# Shaping a minibinder against Spiroplasma TsaE

The binder covers a surface of TsaE where a helix bearing both acidic and hydrophobic side chains lies beside an exposed loop and a largely polar strand. This target, from Spiroplasma, is a tRNA threonylcarbamoyladenosine biosynthesis protein, and the binder is a helical miniprotein of 86 residues.

Target sequence: MQININSLKDSEKLAQILAQFAGPNQVLLLNGPLAAGKTTITKLLLAALGYNELVTSPTFVIMNQYQCPNELTVNHFDFYRLLDNISPEEAEMYLDAANDCYNIIEWPAPIKQYLPLKWVITEITIEVLSTGRLIDIRTTNPGLLANLEEEFYHA

Starting binder: NLPPLNSGRLEDPTPEQLIELIKIKARMSLKPETAAELIREFDAEAARFLAEYRAAGMGPEEEAAVKIRLMRAYFRLNRKYLKKQQ

Co-folded model of the target and the binder:
Amino acid sequence: MQININSLKDSEKLAQILAQFAGPNQVLLLNGPLAAGKTTITKLLLAALGYNELVTSPTFVIMNQYQCPNELTVNHFDFYRLLDNISPEEAEMYLDAANDCYNIIEWPAPIKQYLPLKWVITEITIEVLSTGRLIDIRTTNPGLLANLEEEFYHA
Amino acid sequence: NLPPLNSGRLEDPTPEQLIELIKIKARMSLKPETAAELIREFDAEAARFLAEYRAAGMGPEEEAAVKIRLMRAYFRLNRKYLKKQQ
Repeated sequence: MQININSLKDSEKLAQILAQFAGPNQVLLLNGPLAAGKTTITKLLLAALGYNELVTSPTFVIMNQYQCPNELTVNHFDFYRLLDNISPEEAEMYLDAANDCYNIIEWPAPIKQYLPLKWVITEITIEVLSTGRLIDIRTTNPGLLANLEEEFYHA
Repeated sequence: NLPPLNSGRLEDPTPEQLIELIKIKARMSLKPETAAELIREFDAEAARFLAEYRAAGMGPEEEAAVKIRLMRAYFRLNRKYLKKQQ
């Protein structure tokens, strides 16, 4: 489905809906050019999940971990520095860390082919327009898709 | 010109440099007492991994393998201690 994001309020609404369906063994893939708003969505999503402390760049180890309420561990990956292919061994390392967590992945190209088919996968692609953003959302969660349609198409 | 930005994979640091960067990251992401516990446990595992790496001849394949072992240990311990400090 496609959504227009024209304000911070629209991004907050998107993040709140994503948070309602967040759980372990899930991935949120964030695609888009530099400065498209991927990190803004990540910060808003962590806040909606109840994480209210400093969110920092993952650094050279590619991932930060956050402990949210209700025993939900959230991983924030950023593969920008690994846009070349990674080895299967490196992918297994990151997927082992991702297991039983909610995973927010910026620049997912290096890891995307390794994701378990049984995980819930939501993929967001951000196109920067002259006024705002066009967001393409694809998900294997039919409840999330239905909620997004209700909140963004029936307004 | 400023020094180059990080443009590569984990292969840039040596295994010893990676250990020190992991300790810095642990101190930034955890409460001080919890970070000290993680670092103590991590040091024990890292010393074993380095000894095995050195005995194996420190080639490119061995270097890549020991860096993966160090990162796996860090991710496991960081998750353990994040839950403990809750």

Nothing here has been measured: the structures and all effects on binding are computed predictions.

At the start, the binder's first helix meets target Phe60, Val61 and Asn64. Its third helix runs from the target helix around Met93 to the target strand at Gln65 and Gln67. Each round makes substitutions in the working design, the best so far, and is judged against it.

## The third helix and its neighbours

Round 1 changes Ile22 to Val, Ile68 to Leu and Phe75 to Val. Binder Ile22 grazes target Phe60, and Ile68 rests against target Glu89, Glu90 and Met93. Binder Phe75 sits among target Met63, Met93, Tyr94 and Ala97.

Predicted affinity is much lower, and the variant cannot be placed reliably on the target. Valine probably fills too little of the hydrophobic patch under the ring, though either isoleucine substitution could contribute.

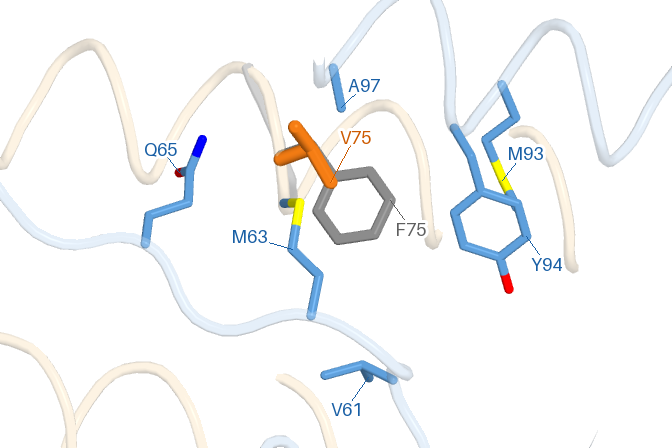
Phe75 to Val, laid onto the earlier pose near target Met63, Met93 and Tyr94, with the old side chain gray, the new one orange and target residues blue. Each close-up shows one of several predicted models, with close polar atoms joined by dashes; a bond that most other predictions lack is treated as absent in the text.

Round 2 changes Asn6 to Asp, Leu18 to Asn and Arg79 to Pro. Binder Asn6 has no lasting contact, Leu18 brushes target Phe60, and Arg79 hydrogen-bonds to target Gln65 through its own backbone and to the backbone of target Asn99 and Asp100.

The set is expected to hurt badly, and no dependable pose emerges. Proline lacks a backbone amide hydrogen and may distort the third helix, while asparagine at 18 could weaken hydrophobic packing.

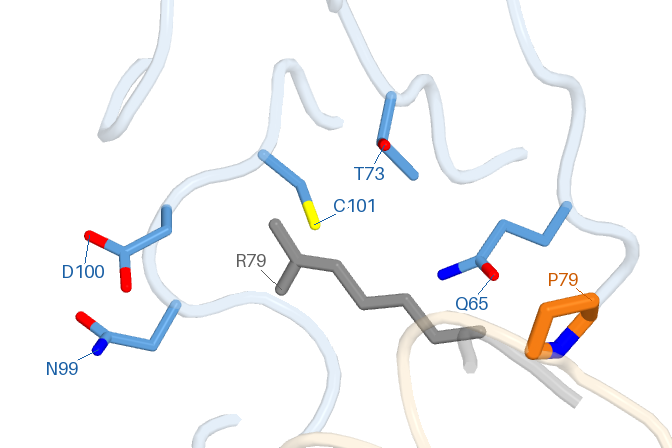
Arg79 to Pro, beside target Gln65, Asn99 and Asp100.

Round 3 changes Leu21 to Phe and Phe75 to Leu. The binder's original leucine lies against target Phe60, and its phenylalanine occupies the patch around target Met93.

Predicted affinity falls far lower, leaving no trustworthy contacts to inspect. Crowding at 21, underfilling at 75, or both could be responsible.

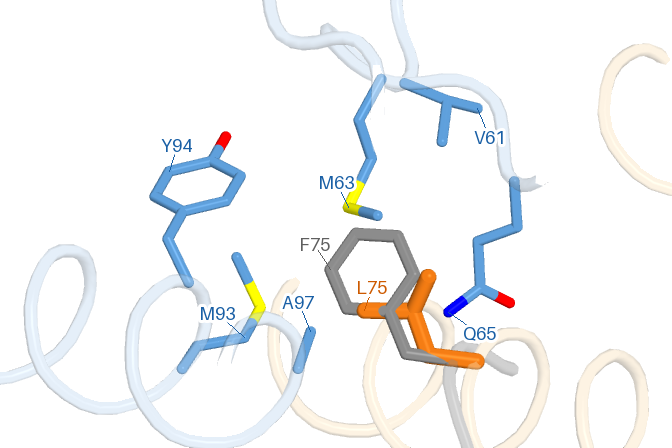
Phe75 to Leu, among target Met63, Met93, Tyr94 and Ala97.

## Where the target loop meets the strand

Round 4, still on the starting design, changes Gly8 to Leu, Lys25 to Phe and Asn78 to Gln. Binder Gly8 has no regular partner, Lys25 touches target Val61 and hydrogen-bonds to Asn64, and binder Asn78 bonds to target Gln65.

Together they are expected to hurt. The new ring spreads over target Thr56, Ser57, Pro58, Val61 and Asn64, and binder Gln78 reaches the backbone of target Gln65. However, the hydrogen bonds to target Asn64 and Asp100 disappear, as does binder Arg72's salt bridge with target Glu92. The added packing may not repay those polar losses.

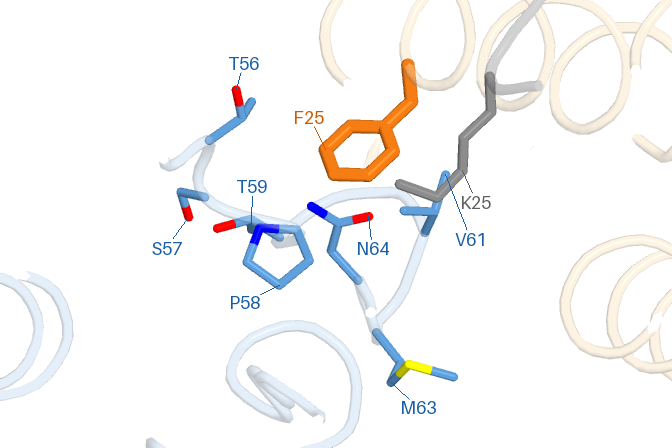
Lys25 to Phe, near target Thr56, Pro58, Val61 and Asn64.

Round 5 changes Lys25 to Arg and Lys83 to Gln. The first lysine meets target Val61 and Asn64, while the second only skims target Gln67 and Thr73.

The result is a much lower predicted affinity, with no reliable placement. Arginine's broad tip may fit poorly despite keeping the charge, but its effect cannot be separated from the change at 83.

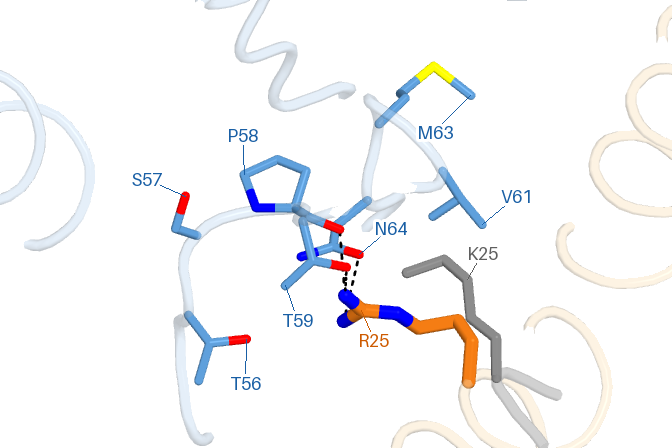
Lys25 to Arg, near target Ser57, Val61 and Asn64.

Round 6 changes Lys25 to Gln and Leu82 to Ile. The lysine again starts against target Val61 and Asn64, and the leucine leans on target Gln65.

Predicted affinity is higher, and this becomes the working design. The binder shifts, with its Gln25 lying against target Val61 and Asn64 and keeping the hydrogen bond. Binder Ile82 now spans target Gln65, Tyr66 and Gln67. A closer fit along the strand plausibly outweighs the loss of binder Arg79's bond to target Asp100, though neither substitution can take sole credit.

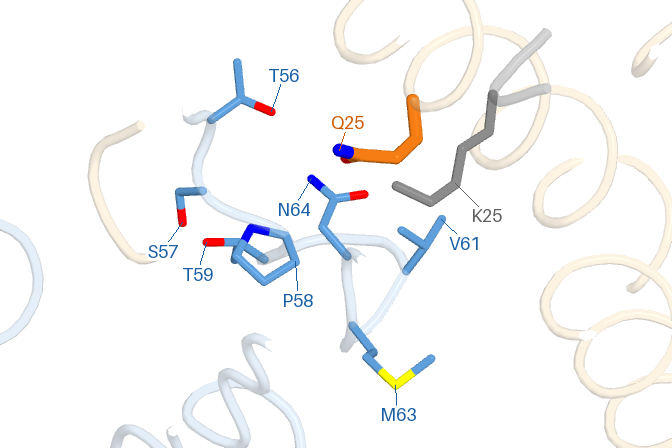
Lys25 to Gln, beside target Val61 and Asn64.

Round 7 changes Ser7 to Ala, Gln25 to Lys and Met28 to Leu. Binder Ser7 makes no persistent contact, Gln25 engages target Val61 and Asn64, and binder Met28 lightly meets target Leu54 and Thr56.

This combination is expected to hurt considerably. The pose moves and the bond to target Asp100 returns, but lysine loses the packing against target Asn64 and binder Leu28 has no stable contact. Recovering that bond seems poor compensation for a looser first helix.

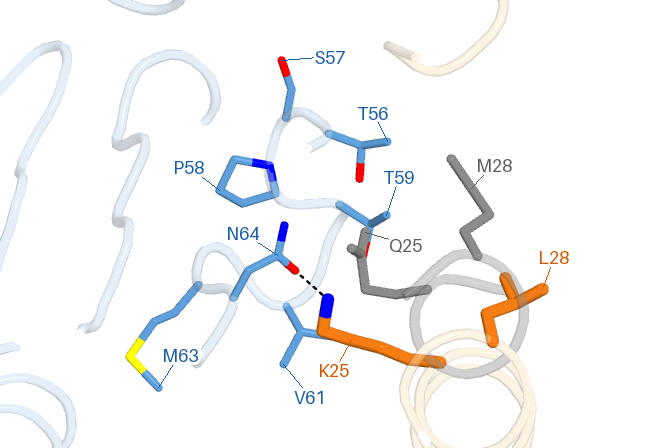
Gln25 to Lys and Met28 to Leu, with target Thr56, Val61 and Asn64.

## Along the target strand

Round 8 changes Pro4 to Val and Ile82 to Tyr. The proline just reaches target Tyr80, and the isoleucine covers target Gln65 through Gln67.

Predicted affinity is far lower, and the binder's position becomes uncertain. Tyrosine may be too bulky against the strand, although removing proline could also loosen the binder's opening loop.

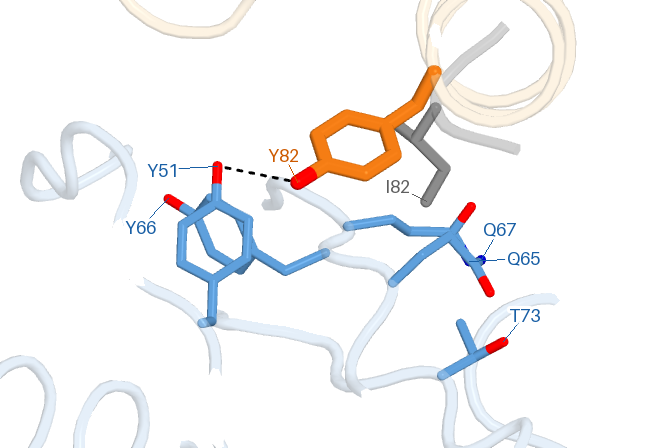
Ile82 to Tyr, near target Gln65, Tyr66 and Gln67.

Round 9 changes Gln25 to Phe and Arg79 to Lys. The glutamine touches target Val61 and bonds to Asn64, while the arginine's backbone bonds to target Gln65.

The pair is expected to hurt greatly. Binder Phe25 contacts target Phe60 and Val61 but leaves Asn64. Binder Lys79 keeps the backbone bond and adds one to the backbone of target Ala97. As in round 4, a ring that cannot make polar bonds at 25 is a likely liability.

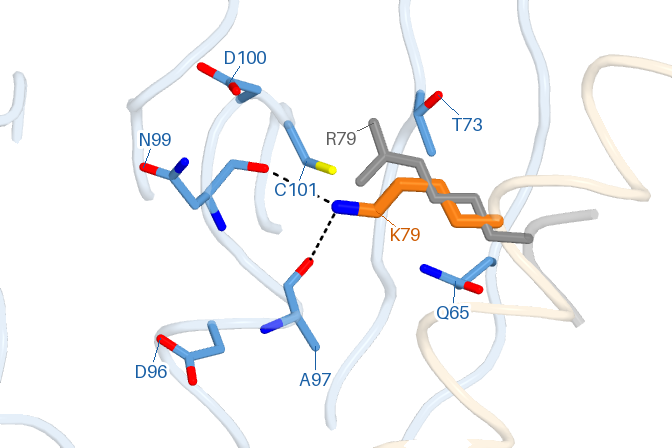
Arg79 to Lys, near target Gln65, Ala97 and Asn99.

Round 10 changes Ile22 to Leu, Ile68 to Val and Ile82 to Val. These isoleucines respectively graze target Val61, rest on target Glu89, Glu90 and Met93, and cover target Gln65 through Gln67.

Much lower predicted affinity follows, without a credible pose. Each valine removes only one carbon, but trimming both ends of the third helix's contact face may leave it poorly supported.

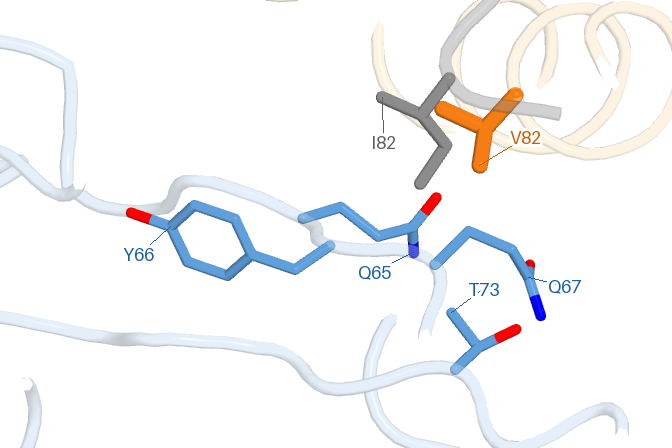
Ile82 to Val, beside target Gln65, Tyr66 and Gln67.

## Around the target helix

Round 11 changes Met71 to Arg, Arg72 to Ala and Gln86 to Asp. Binder Met71 bridges target Val61 and Met93. Binder Arg72 touches target Met93 and forms a salt bridge with Asp96, while binder Gln86 meets target Gln67.

Here predicted affinity is lower. The new arginine bonds to the backbone of target Phe60 and touches Ile62, and the alanine and aspartate retain their packing partners. Losing the methionine's hydrophobic bridge and the salt bridge probably costs more than the new contacts return.

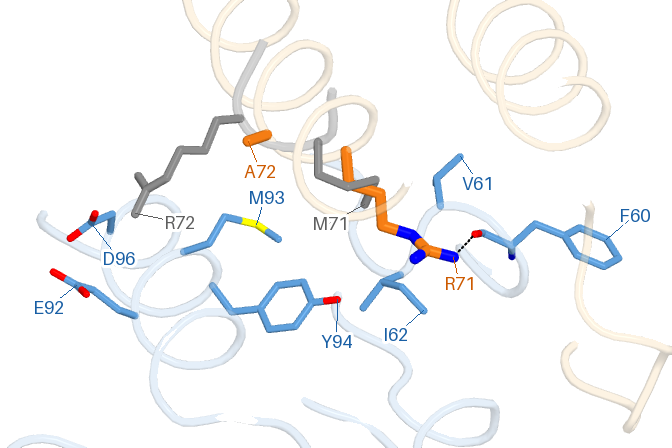
Met71 to Arg and Arg72 to Ala, with target Phe60, Val61, Met93 and Asp96.

Round 12 changes Tyr74 to Phe and Phe75 to Leu. The tyrosine rests on target Val61, and the original phenylalanine contacts target Met63, Met93, Tyr94 and Ala97.

These substitutions are expected to hurt. Binder Phe74 only brushes target Met63, and Leu75 no longer reaches target Ala97. Binder Gln25, Ile68 and Met71 also lose contacts, suggesting that the original aromatic pair helps seat the wider interface.

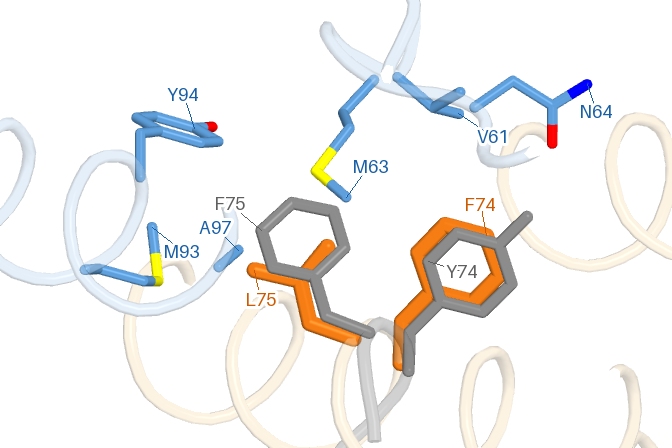
Tyr74 to Phe and Phe75 to Leu, with target Val61, Met63, Met93 and Ala97.

## The first helix and the loop before it

Round 13 changes Gln25 to Lys, Met28 to Leu and Ile82 to Leu in the design from round 6. The glutamine engages target Val61 and Asn64, the methionine skims target Leu54 and Thr56, and the isoleucine spans target Gln65 through Gln67.

Predicted affinity comes out far lower. In a shifted pose, binder Lys25 touches target Phe60 and Val61 and still bonds to Asn64, but binder Leu28 disengages and Leu82 retains only target Gln65. The resemblance to round 7 casts suspicion on the shared changes at 25 and 28.

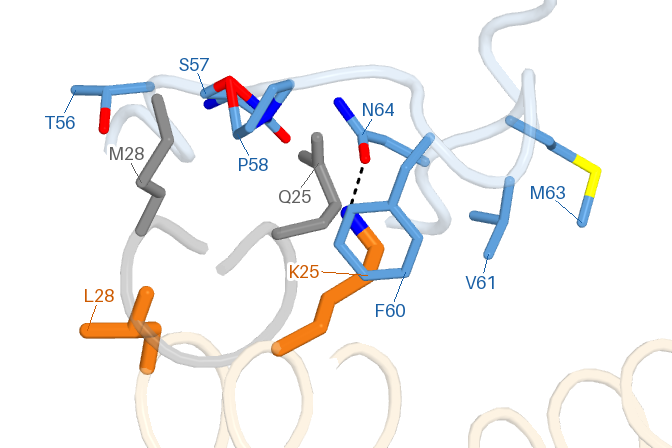
Gln25 to Lys and Met28 to Leu, near target Thr56, Phe60, Val61 and Asn64.

Round 14 changes Leu5 to Ala, Ser29 to Arg and Asn78 to Gln. Neither the leucine nor the serine has a steady target partner, and the asparagine now scarcely reaches target Gln65.

The set is expected to help, and all three enter the working design. Binder Arg29 and Gln78 both lie against target Asn64 and bond to the backbone of target Gln65, with Gln78 also bonding to that of target Met63. Binder Gln25 gains bonds to target Thr56 and Ser57, while binder Arg79 loses its backbone bond. Longer polar side chains appear able to reach the strand's exposed backbone. Gln78 also featured in round 4, so any benefit may depend on its neighbours.

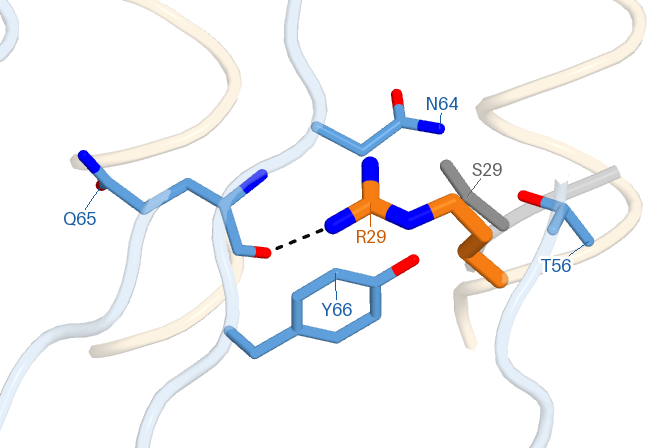
Ser29 to Arg, beside target Asn64, Gln65 and Tyr66.

Round 15 changes Ser7 to Ala, Pro13 to Val and Thr34 to Ile. The proline, in the binder's opening loop, touches target Arg81. The serine in that loop and the threonine in the second helix have no consistent target contact.

Predicted affinity is higher, and the substitutions are kept. Binder Val13 meets target Phe60, while binder Ala7 and Ile34 remain unengaged. Binder Gly8, Arg9 and Leu10 gain contacts with target Arg81, Leu83 and Ile62 respectively, although binder Gln25 loses its bonds to target Thr56 and Asn64. Removing proline may let the loop settle onto the target, but indirect effects of the other substitutions remain possible.

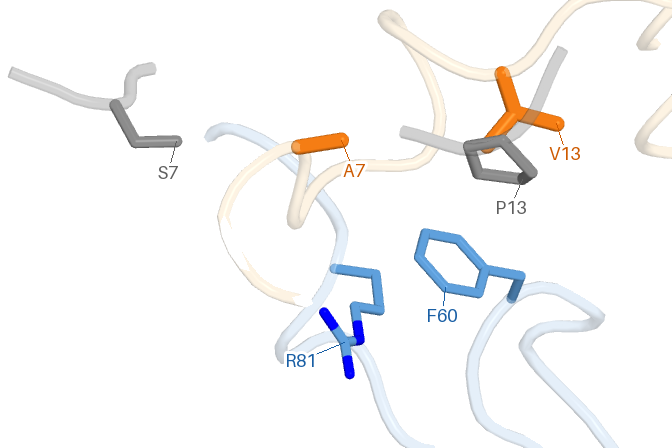
Pro13 to Val and Ser7 to Ala, with target Phe60 and Arg81.

## The whole interface

The best design comes from round 15 and has a much higher predicted affinity than the start. It carries Leu5 to Ala, Ser7 to Ala, Pro13 to Val, Lys25 to Gln, Ser29 to Arg, Thr34 to Ile, Asn78 to Gln and Leu82 to Ile, and its interface is modelled with confidence.

Final binder: NLPPANAGRLEDVTPEQLIELIKIQARMRLKPEIAAELIREFDAEAARFLAEYRAAGMGPEEEAAVKIRLMRAYFRLQRKYIKKQQ

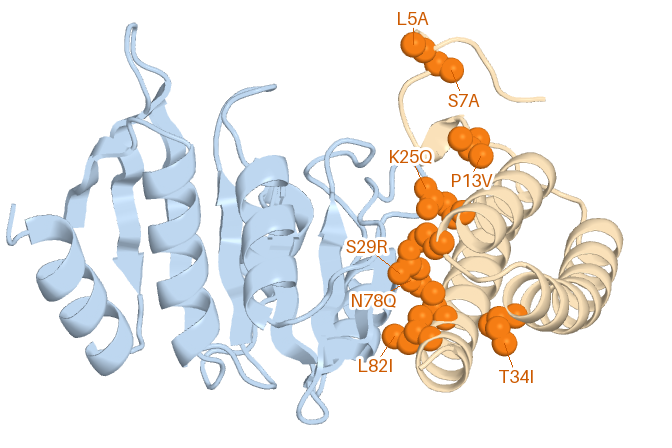
The final complex, with the target pale blue, the binder pale orange and side chains that differ from the start as orange spheres.

Because substitutions always came in groups, preferences at single positions are inferences. The predictions favor a hydrophobic centre of binder Ile68, Met71 and Phe75 around target Met93, flanked by binder Tyr74 on target Val61 and binder Arg72 paired with target Asp96. Along the target strand they favor long hydrogen-bonding side chains at binder 29 and 78, with isoleucine at 82. At the target loops they favor glutamine at binder 25, aliphatic residues at 13 and 21 against target Phe60, and a binder backbone able to pair with target Arg81. They disfavor combinations that shrink or charge the hydrophobic centre, put proline in the third helix, resize position 82, or place an aromatic or positively charged side chain at 25.